# A nanobody against a DUF4946 domain-containing protein

The target was a DUF4946 domain-containing protein from *Pseudomonas aeruginosa*.

Target sequence: RASEASDVEQLGSRQLATKLGPGGEKEASIELLSLKMMEEESVEIDGQFQSVFDVVQSGYRKAGLGSRCTTPIRSNLGGLASLETHCRISQGNEVLLTQIVAMALGQRAMYSLVYTASPANSVVYRQSYLRTRASLVLR

Starting nanobody, numbered sequentially along the chain: QVQLVESGGGLVRTGGSLRLSCAASGSDFEIFLVKWYRQAPGLQREWIATIFIFGRTKYASSVEGRFTGSRENEETVYLYLNNLEPEDTAVYYCEVYLGPFLFHYWGQGTQVTVSS

Predicted structure:
Amino acid sequence: RASEASDVEQLGSRQLATKLGPGGEKEASIELLSLKMMEEESVEIDGQFQSVFDVVQSGYRKAGLGSRCTTPIRSNLGGLASLETHCRISQGNEVLLTQIVAMALGQRAMYSLVYTASPANSVVYRQSYLRTRASLVLR
Amino acid sequence: QVQLVESGGGLVRTGGSLRLSCAASGSDFEIFLVKWYRQAPGLQREWIATIFIFGRTKYASSVEGRFTGSRENEETVYLYLNNLEPEDTAVYYCEVYLGPFLFHYWGQGTQVTVSS
Repeated sequence: RASEASDVEQLGSRQLATKLGPGGEKEASIELLSLKMMEEESVEIDGQFQSVFDVVQSGYRKAGLGSRCTTPIRSNLGGLASLETHCRISQGNEVLLTQIVAMALGQRAMYSLVYTASPANSVVYRQSYLRTRASLVLR
Repeated sequence: QVQLVESGGGLVRTGGSLRLSCAASGSDFEIFLVKWYRQAPGLQREWIATIFIFGRTKYASSVEGRFTGSRENEETVYLYLNNLEPEDTAVYYCEVYLGPFLFHYWGQGTQVTVSS
């Protein structure tokens, strides 16, 4: 299990697992993002997910890339109710990467688990993503 | 705070080579993609190369075959400039997209001067 932890006490934390091919080339990554929330008030997950999704889509658009994503499905991330979407990122007709974005709201943090892979390796590391999603313990 | 550090520019003779680098620091996020541009005095900024997170690269026709981009690690991307011509003289810029939320930043530029 390749894991890299990074703590930003004021803003939250990030953990990254990188998946490498035989020649050392990066083929996928699994990344847990946690962002500190200022209040424990009732931010609705659907609205918050849409906000994060819009930011990501705007970023791809600004980079000159298109994205096609599934309708979000309800799921579970680290013991928390979550929403999850599966996206293909392209330039013209060429798919450049795929992404699974899951997001859940905890007591004092928003969590996002992101699986990013080359198109050729999207399926290869999906089981690792699923195991990570199930094994995390988030509050 | 994120800082982009561009380096590798300089003065080189026609036919020479340089390696430009674009490095992000101050963030734990990895580079998802880098776009390289150049701008000569009096001209519009020109896109020249894009380097993606999984190694795919794309080039403008004006530099294809002479310039090669590569991702060194999560924080650093290189652009190799080969067989340089005086027409390649310009300030070279990188535009970096960091992490899965695609926070983006511009570098300050690095001067490349090709003498005859």

Every structure and effect on binding described here was computed, not measured.

## Step 1: Arg56Ile

Introducing Arg56Ile into CDR2 gave a predicted improvement in binding. The arginine had formed a salt bridge with target Glu94, whereas isoleucine lay against target Leu96, and binder Phe32 and Ile53 now reached target Leu97. Covering these leucines was probably worth more than an ion pair competing with water. The variant became the incumbent, the best design so far and the basis for further mutation.

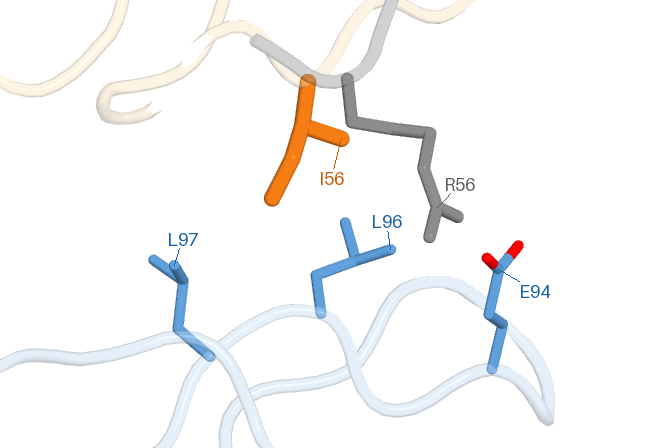
Arg56Ile beside target Glu94, Leu96 and Leu97, with the old side chain gray, the new one orange and target residues blue. Dashes in these pictures mark polar contacts in a single prediction; the text goes by what most predictions agree on, which may be fewer bonds.

## Step 2: Glu30Gly/Tyr97Phe/Pro100Phe

In terms of predicted binding, Glu30Gly/Tyr97Phe/Pro100Phe was an improvement over the incumbent. In CDR3, Pro100 had touched target Glu31, Leu33 and Val114. Phenylalanine left the glutamate and extended to target Phe53, Val56, Gln99 and Val101. Binder Phe97 stayed against target Lys62 and Ala63 without the tyrosine's hydrogen bonds to their backbone, while Gly30 in CDR1 gave up a salt bridge to target Lys26.

Fuller coverage of a hydrophobic patch is a plausible explanation, although no mutation was tested separately. All three were carried forward.

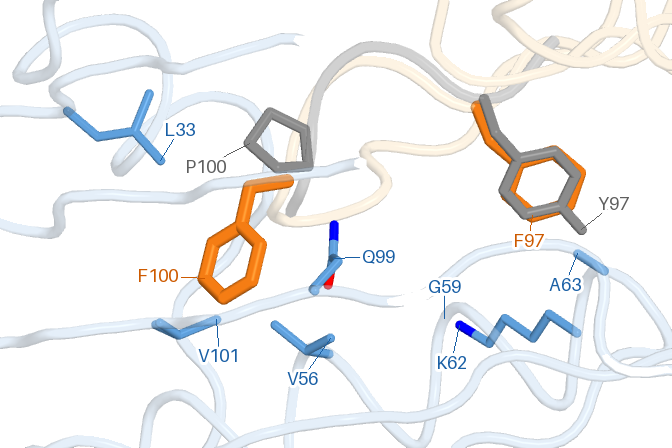
Pro100Phe and Tyr97Phe with target Leu33, Val56, Lys62, Ala63 and Val101.

## Step 3: Ser27Ala/Leu33Phe/Phe54Leu

Modelled binding with Ser27Ala/Leu33Phe/Phe54Leu worsened sharply. Phe54 in CDR2 had rested against target Lys26 to Ala28, Leu97, Thr116 and Ala117, but leucine only grazed Lys26 and Leu97. In CDR1, Phe33 added target Leu65 to the existing Ala63 contact, and Ala27 lost a faint contact with target Glu9. The binder also shifted on the target, perhaps through loss of the ring at 54 or added bulk at 33.

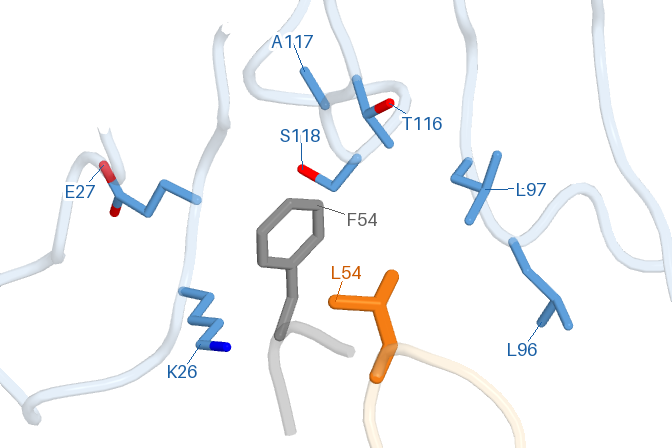
Phe54Leu among target Lys26, Glu27, Leu97, Thr116 and Ala117.

## Step 4: Ser27Gly/Leu33Asp/Phe97His

In the Ser27Gly/Leu33Asp/Phe97His variant, the computed association was far weaker than in the incumbent. Binder Leu33 and Phe97 had both covered target Ala63, while Ser27 was peripheral. The variant could not be placed reliably, so its contacts are unknown. Surrounding an alanine methyl group with charged and polar side chains may have been costly.

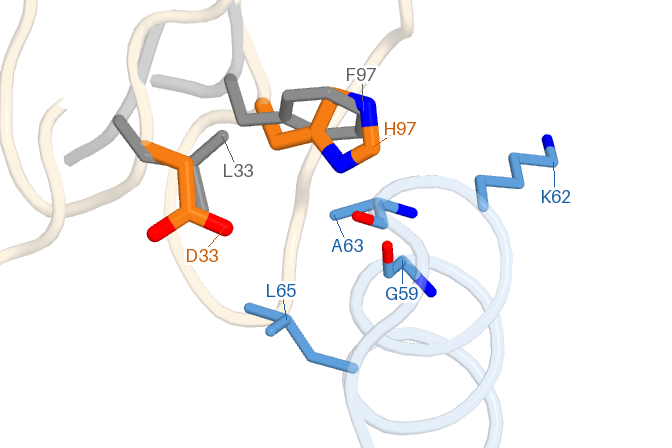
Phe97His and Leu33Asp laid onto the incumbent's pose, near target Lys62, Ala63 and Leu65.

## Step 5: Phe29Leu/Leu33His/Phe52Glu

With Phe29Leu/Leu33His/Phe52Glu, affinity was expected to fall steeply. Binder Phe29 had met target Gly12, Arg14 and Leu33, the binder's own Leu33 had met target Ala63, and its Phe52 had lain on target Leu65 and Leu96. No trustworthy binding geometry emerged. A carboxylate facing leucines is one likely liability, but its effect cannot be separated from the others.

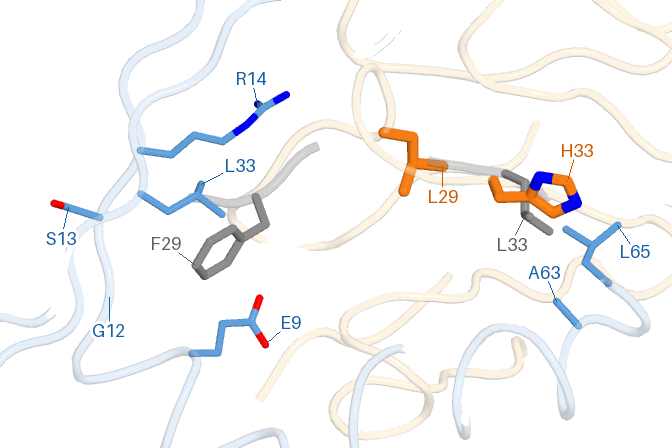
Phe29Leu and Leu33His laid onto the incumbent's pose, near target Gly12, Arg14, Leu33 and Ala63.

## Step 6: Phe29Lys/Phe54Tyr

Compared with the incumbent, the binder carrying Phe29Lys/Phe54Tyr showed a loss of predicted affinity. Tyr54 kept the ring's packing and added hydrogen bonds to target Ser29 and the Thr116 backbone. Binder Lys29, however, retained only a glancing contact with target Arg14, itself positively charged. The new hydrogen bonds apparently did not repay the lost CDR1 packing, or carried a desolvation cost of their own.

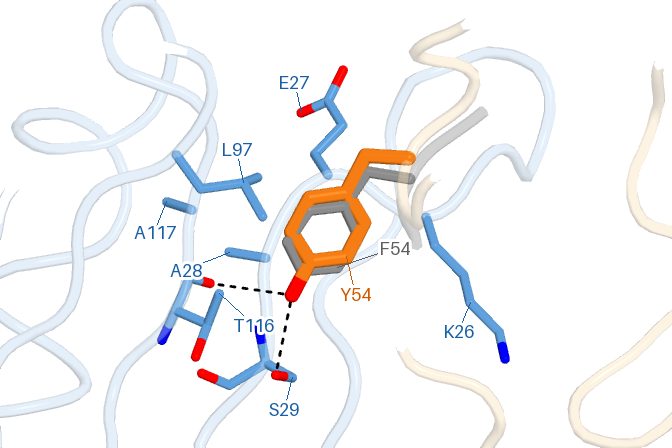
Phe54Tyr with target Lys26, Ala28, Ser29, Leu97 and Thr116.

## Step 7: Phe54Trp/Phe100Tyr/Leu102Ile

Introducing Phe54Trp/Phe100Tyr/Leu102Ile produced a large decline in modelled binding. Trp54 touched the same target residues as before. Tyr100 exchanged target Phe53 and Gln99 for Val52, and Ile102 moved from target Gly59 and Tyr60 to Val55 and Val56. Though conservative, these mutations may together have spoiled a close fit by adding bulk, altering branching and bringing a hydroxyl into a nonpolar site.

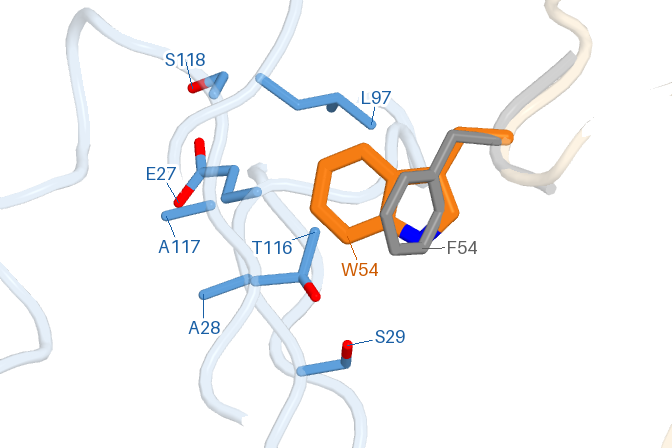
Phe54Trp near target Glu27, Ala28, Leu97 and Thr116, with the old binder laid onto the new pose.

## Step 8: Phe29Leu/Phe52Leu

For predicted binding, Phe29Leu/Phe52Leu was neither a gain nor a loss. Leu29 settled on target Leu11 in place of Gly12, Arg14 and Leu33, and Leu52 only skimmed target Leu65, Leu96 and Leu97. New contacts of binder Val2 with target Val8, and binder Phe103 with target Asp7, may have compensated. Neither ring seemed indispensable, but the incumbent was retained.

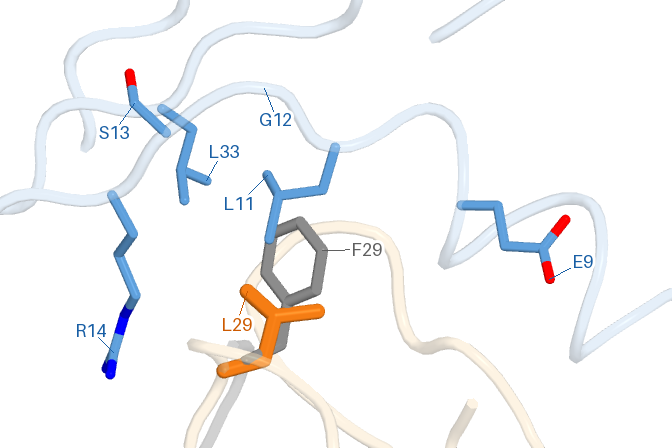
Phe29Leu with target Leu11, Gly12, Arg14 and Leu33.

## Step 9: Ile53Asp

Computed binding with Ile53Asp held steady. This CDR2 residue traded nonpolar contact with target Leu97 for a salt bridge to target Lys26, which now also lay near the like charge of framework Arg71. The gains and costs seem to have cancelled, and the mutation was not kept.

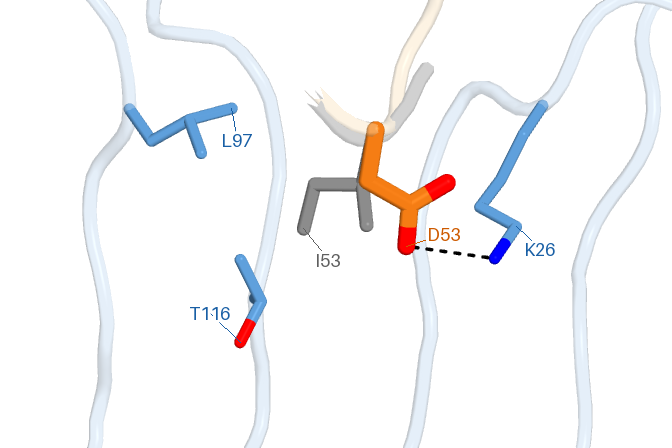
Ile53Asp with target Lys26, Leu97 and Thr116.

## Step 10: Phe52Ile

In the Phe52Ile variant, the predicted association was about as strong as in the incumbent. Packing against target Leu65 and Leu96 gave way to light contact with them and Leu97. The contacts do not explain why this cost so little, but as in step 8, a smaller hydrophobic residue sufficed. Phe52 remained in place.

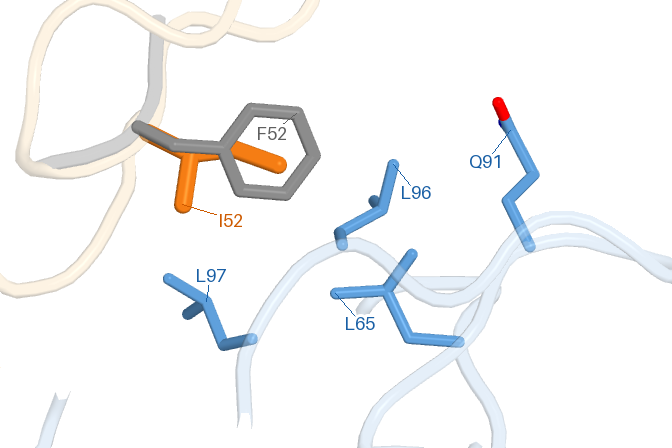
Phe52Ile with target Leu65, Gln91, Leu96 and Leu97.

## Step 11: Phe54Asn/His104Asp

With Phe54Asn/His104Asp, affinity was expected to decrease greatly, and no dependable complex was obtained. A small amide probably could not replace binder Phe54 across the target surface around Ala28, Leu97 and Thr116. His104 in CDR3 had only brushed target Lys62, although a penalty from the new aspartate cannot be excluded.

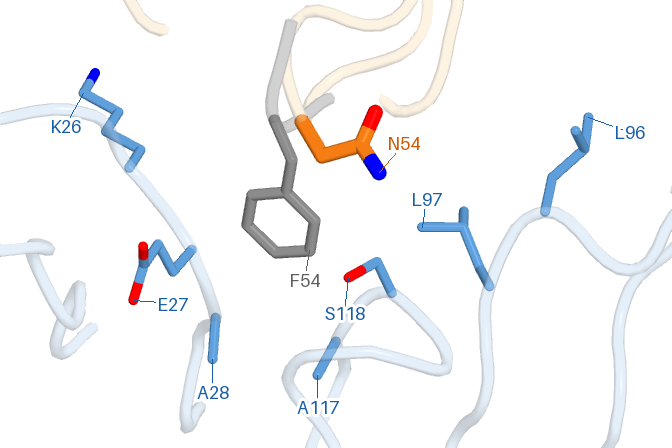
Phe54Asn laid onto the incumbent's pose, near target Lys26, Ala28, Leu97 and Ala117.

## Step 12: Asp28Asn

Relative to the incumbent, the binder carrying Asp28Asn showed essentially no change in computed affinity. A hydrogen bond from this CDR1 residue to the target backbone at Arg14 was replaced by bonds to the backbone at Glu9 and Gly12. The negative charge appeared unnecessary, but removing it offered no advantage, and Asp28 stayed.

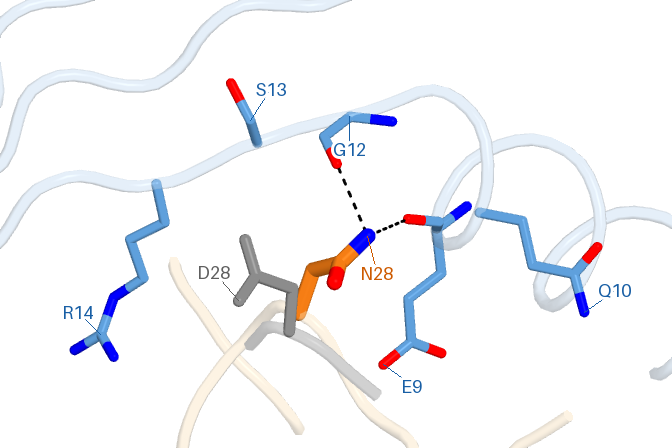
Asp28Asn with target Glu9, Gly12 and Arg14.

## Step 13: Asp28Asn/Phe101Gln/Phe103Met

Introducing Asp28Asn/Phe101Gln/Phe103Met brought a decline in predicted binding. In CDR3, Phe101 had packed against target Leu35 and Val52, whereas glutamine scarcely reached the Val52 helix. Met103 lost the former ring's hold on target Ala5, Val8 and Glu9. Because Asp28Asn alone had been neutral, the lost hydrophobic contact in CDR3 was the likelier cause.

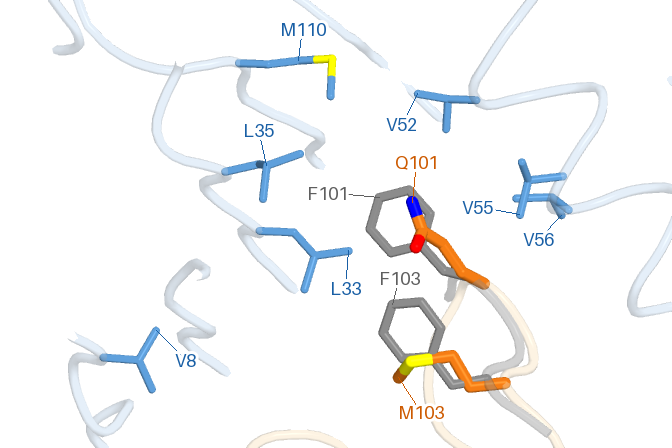
Phe101Gln and Phe103Met with target Val8, Leu35, Val52, Val55 and Val56.

## Step 14: Asp28Gln

In terms of modelled binding, Asp28Gln was level with the incumbent. The longer amide hydrogen-bonded to the target backbone at Glu9, Gly12 and Ser13 instead of Arg14. More hydrogen bonds need not help, since each generally replaces one made with water. The mutation was not adopted.

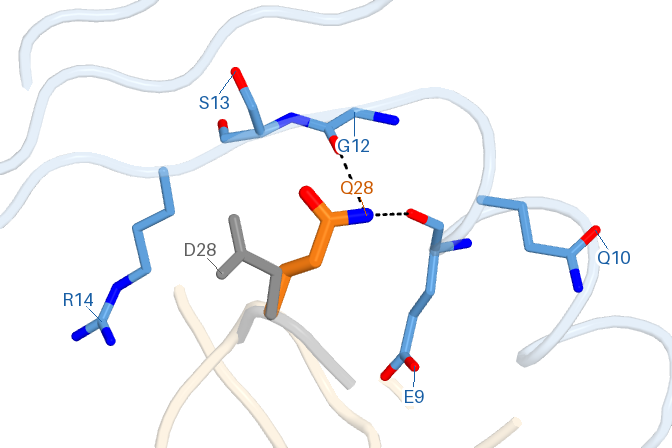
Asp28Gln with target Glu9, Gly12, Ser13 and Arg14.

## Step 15: Ile53Val/Phe103Leu

Predicted binding with Ile53Val/Phe103Leu improved. Val53 preserved the contact with target Leu97, while Leu103 lay on target Asp7 and Val8 instead of Ala5, Val8 and Glu9. Binder Asp28, Phe29 and Lys58 gained packing against target Leu11, Val8 and Leu96, respectively, although framework Glu74 lost a salt bridge to target Arg14.

The smaller side chains may have let neighbouring loops settle more closely. Neither mutation can be credited alone, and both entered the incumbent.

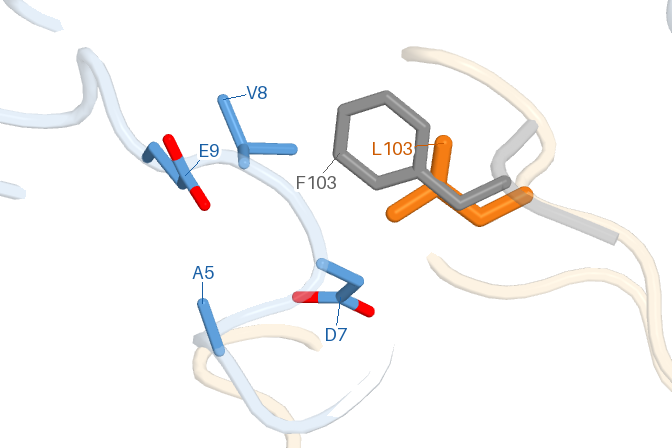
Phe103Leu with target Ala5, Asp7, Val8 and Glu9.

## Step 16: Phe29Pro/Thr50Asp

In the Phe29Pro/Thr50Asp variant, the computed association was weaker than in the incumbent. Phe29 had spanned target Val8, Leu11, Arg14 and Leu33, but proline kept only a marginal contact with Arg14. Asp50 in CDR2 gained a hydrogen bond to target Gln91, while binder Leu33 came away from target Ala63. Lost packing, possibly compounded by proline's constraint on the loop, seems to have outweighed the polar gain.

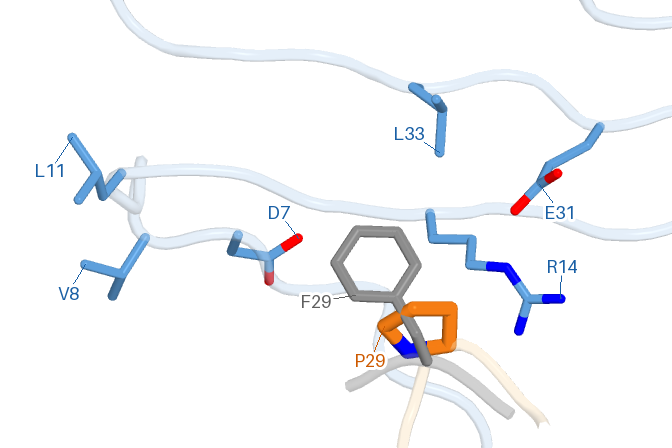
Phe29Pro with target Val8, Leu11, Arg14 and Leu33.

## Step 17: Asp28Ile

With Asp28Ile, affinity was expected to stay about the same. Aspartate had touched target Leu11 and hydrogen-bonded through its backbone to target Arg14, but sat near the like charge of target Asp7. Isoleucine instead leaned on target Gly12 and Ser13. Relief of repulsion may have balanced the lost interactions, and the incumbent stood.

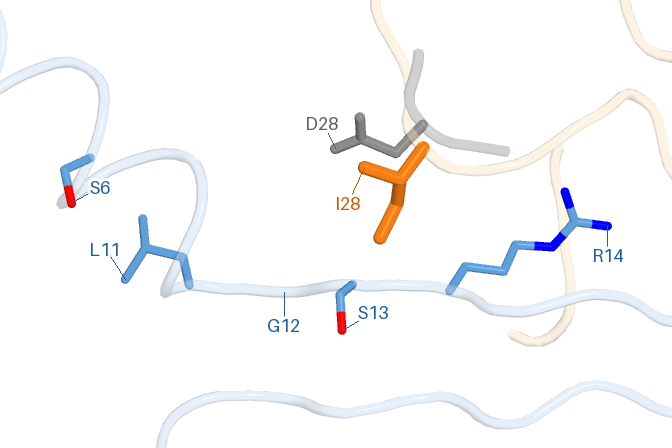
Asp28Ile with target Leu11, Gly12, Ser13 and Arg14.

## Step 18: Leu102Ile

Compared with the incumbent, the binder carrying Leu102Ile showed a loss of predicted affinity. Both isomers lay against target Gly59 and Tyr60, and changes elsewhere were mixed, so the contacts offer no clear explanation. Branching nearer the backbone may fit this helix face less well, which would also be consistent with step 7.

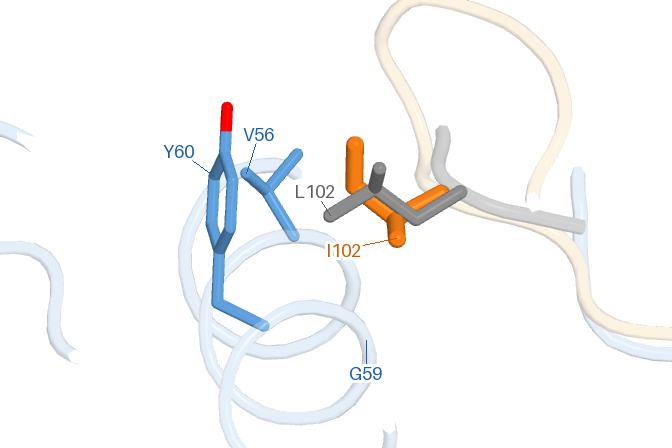
Leu102Ile with target Val56, Gly59 and Tyr60.

## The final design: Glu30Gly/Ile53Val/Arg56Ile/Tyr97Phe/Pro100Phe/Phe103Leu

The best design combined the mutations of steps 1, 2 and 15. It was predicted to bind far better than the starting nanobody, and its interface was modelled with confidence.

Final sequence: QVQLVESGGGLVRTGGSLRLSCAASGSDFGIFLVKWYRQAPGLQREWIATIFVFGITKYASSVEGRFTGSRENEETVYLYLNNLEPEDTAVYYCEVFLGFFLLHYWGQGTQVTVSS

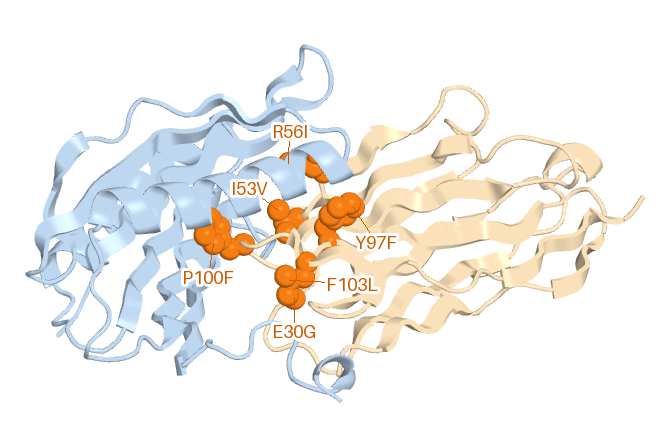
The whole final complex, with the target pale blue, the binder pale orange and side chains that differ from the start as orange spheres.

## What this target wants from a binder

The predictions favored well-fitted hydrophobic contact over additional polar bonds. In CDR2, that meant isoleucine at 56 against target Leu96 and Leu97, and phenylalanine at 54 against the strands bearing target Ala28 and Thr116. Every replacement of Phe54 fared worse, though always alongside other mutations.

In CDR3, the favored arrangement put Phe100 on the patch formed by target Leu33, Val56, Val101 and Val114, with binder Phe101 and Leu103 reaching target Val8. Leucine was preferred to isoleucine at 102, over target Gly59 and Tyr60. Binder Leu33 and Phe97 gave target Ala63 nonpolar cover. Of these preferences, only those at 56 and 102 rest on single mutations.

Other binder positions allowed more freedom. Position 29 accepted phenylalanine or leucine, 52 took either of these or isoleucine, 53 tolerated aspartate, and 28 accommodated acidic, amide and aliphatic side chains.

The predictions argued against lysine or proline at 29 and against polar or charged replacements at 33, 52, 54, 97 and 101, with the caution that each was seen only in combination. They also gave little reason to sacrifice a fitted nonpolar contact for an extra hydrogen bond or salt bridge.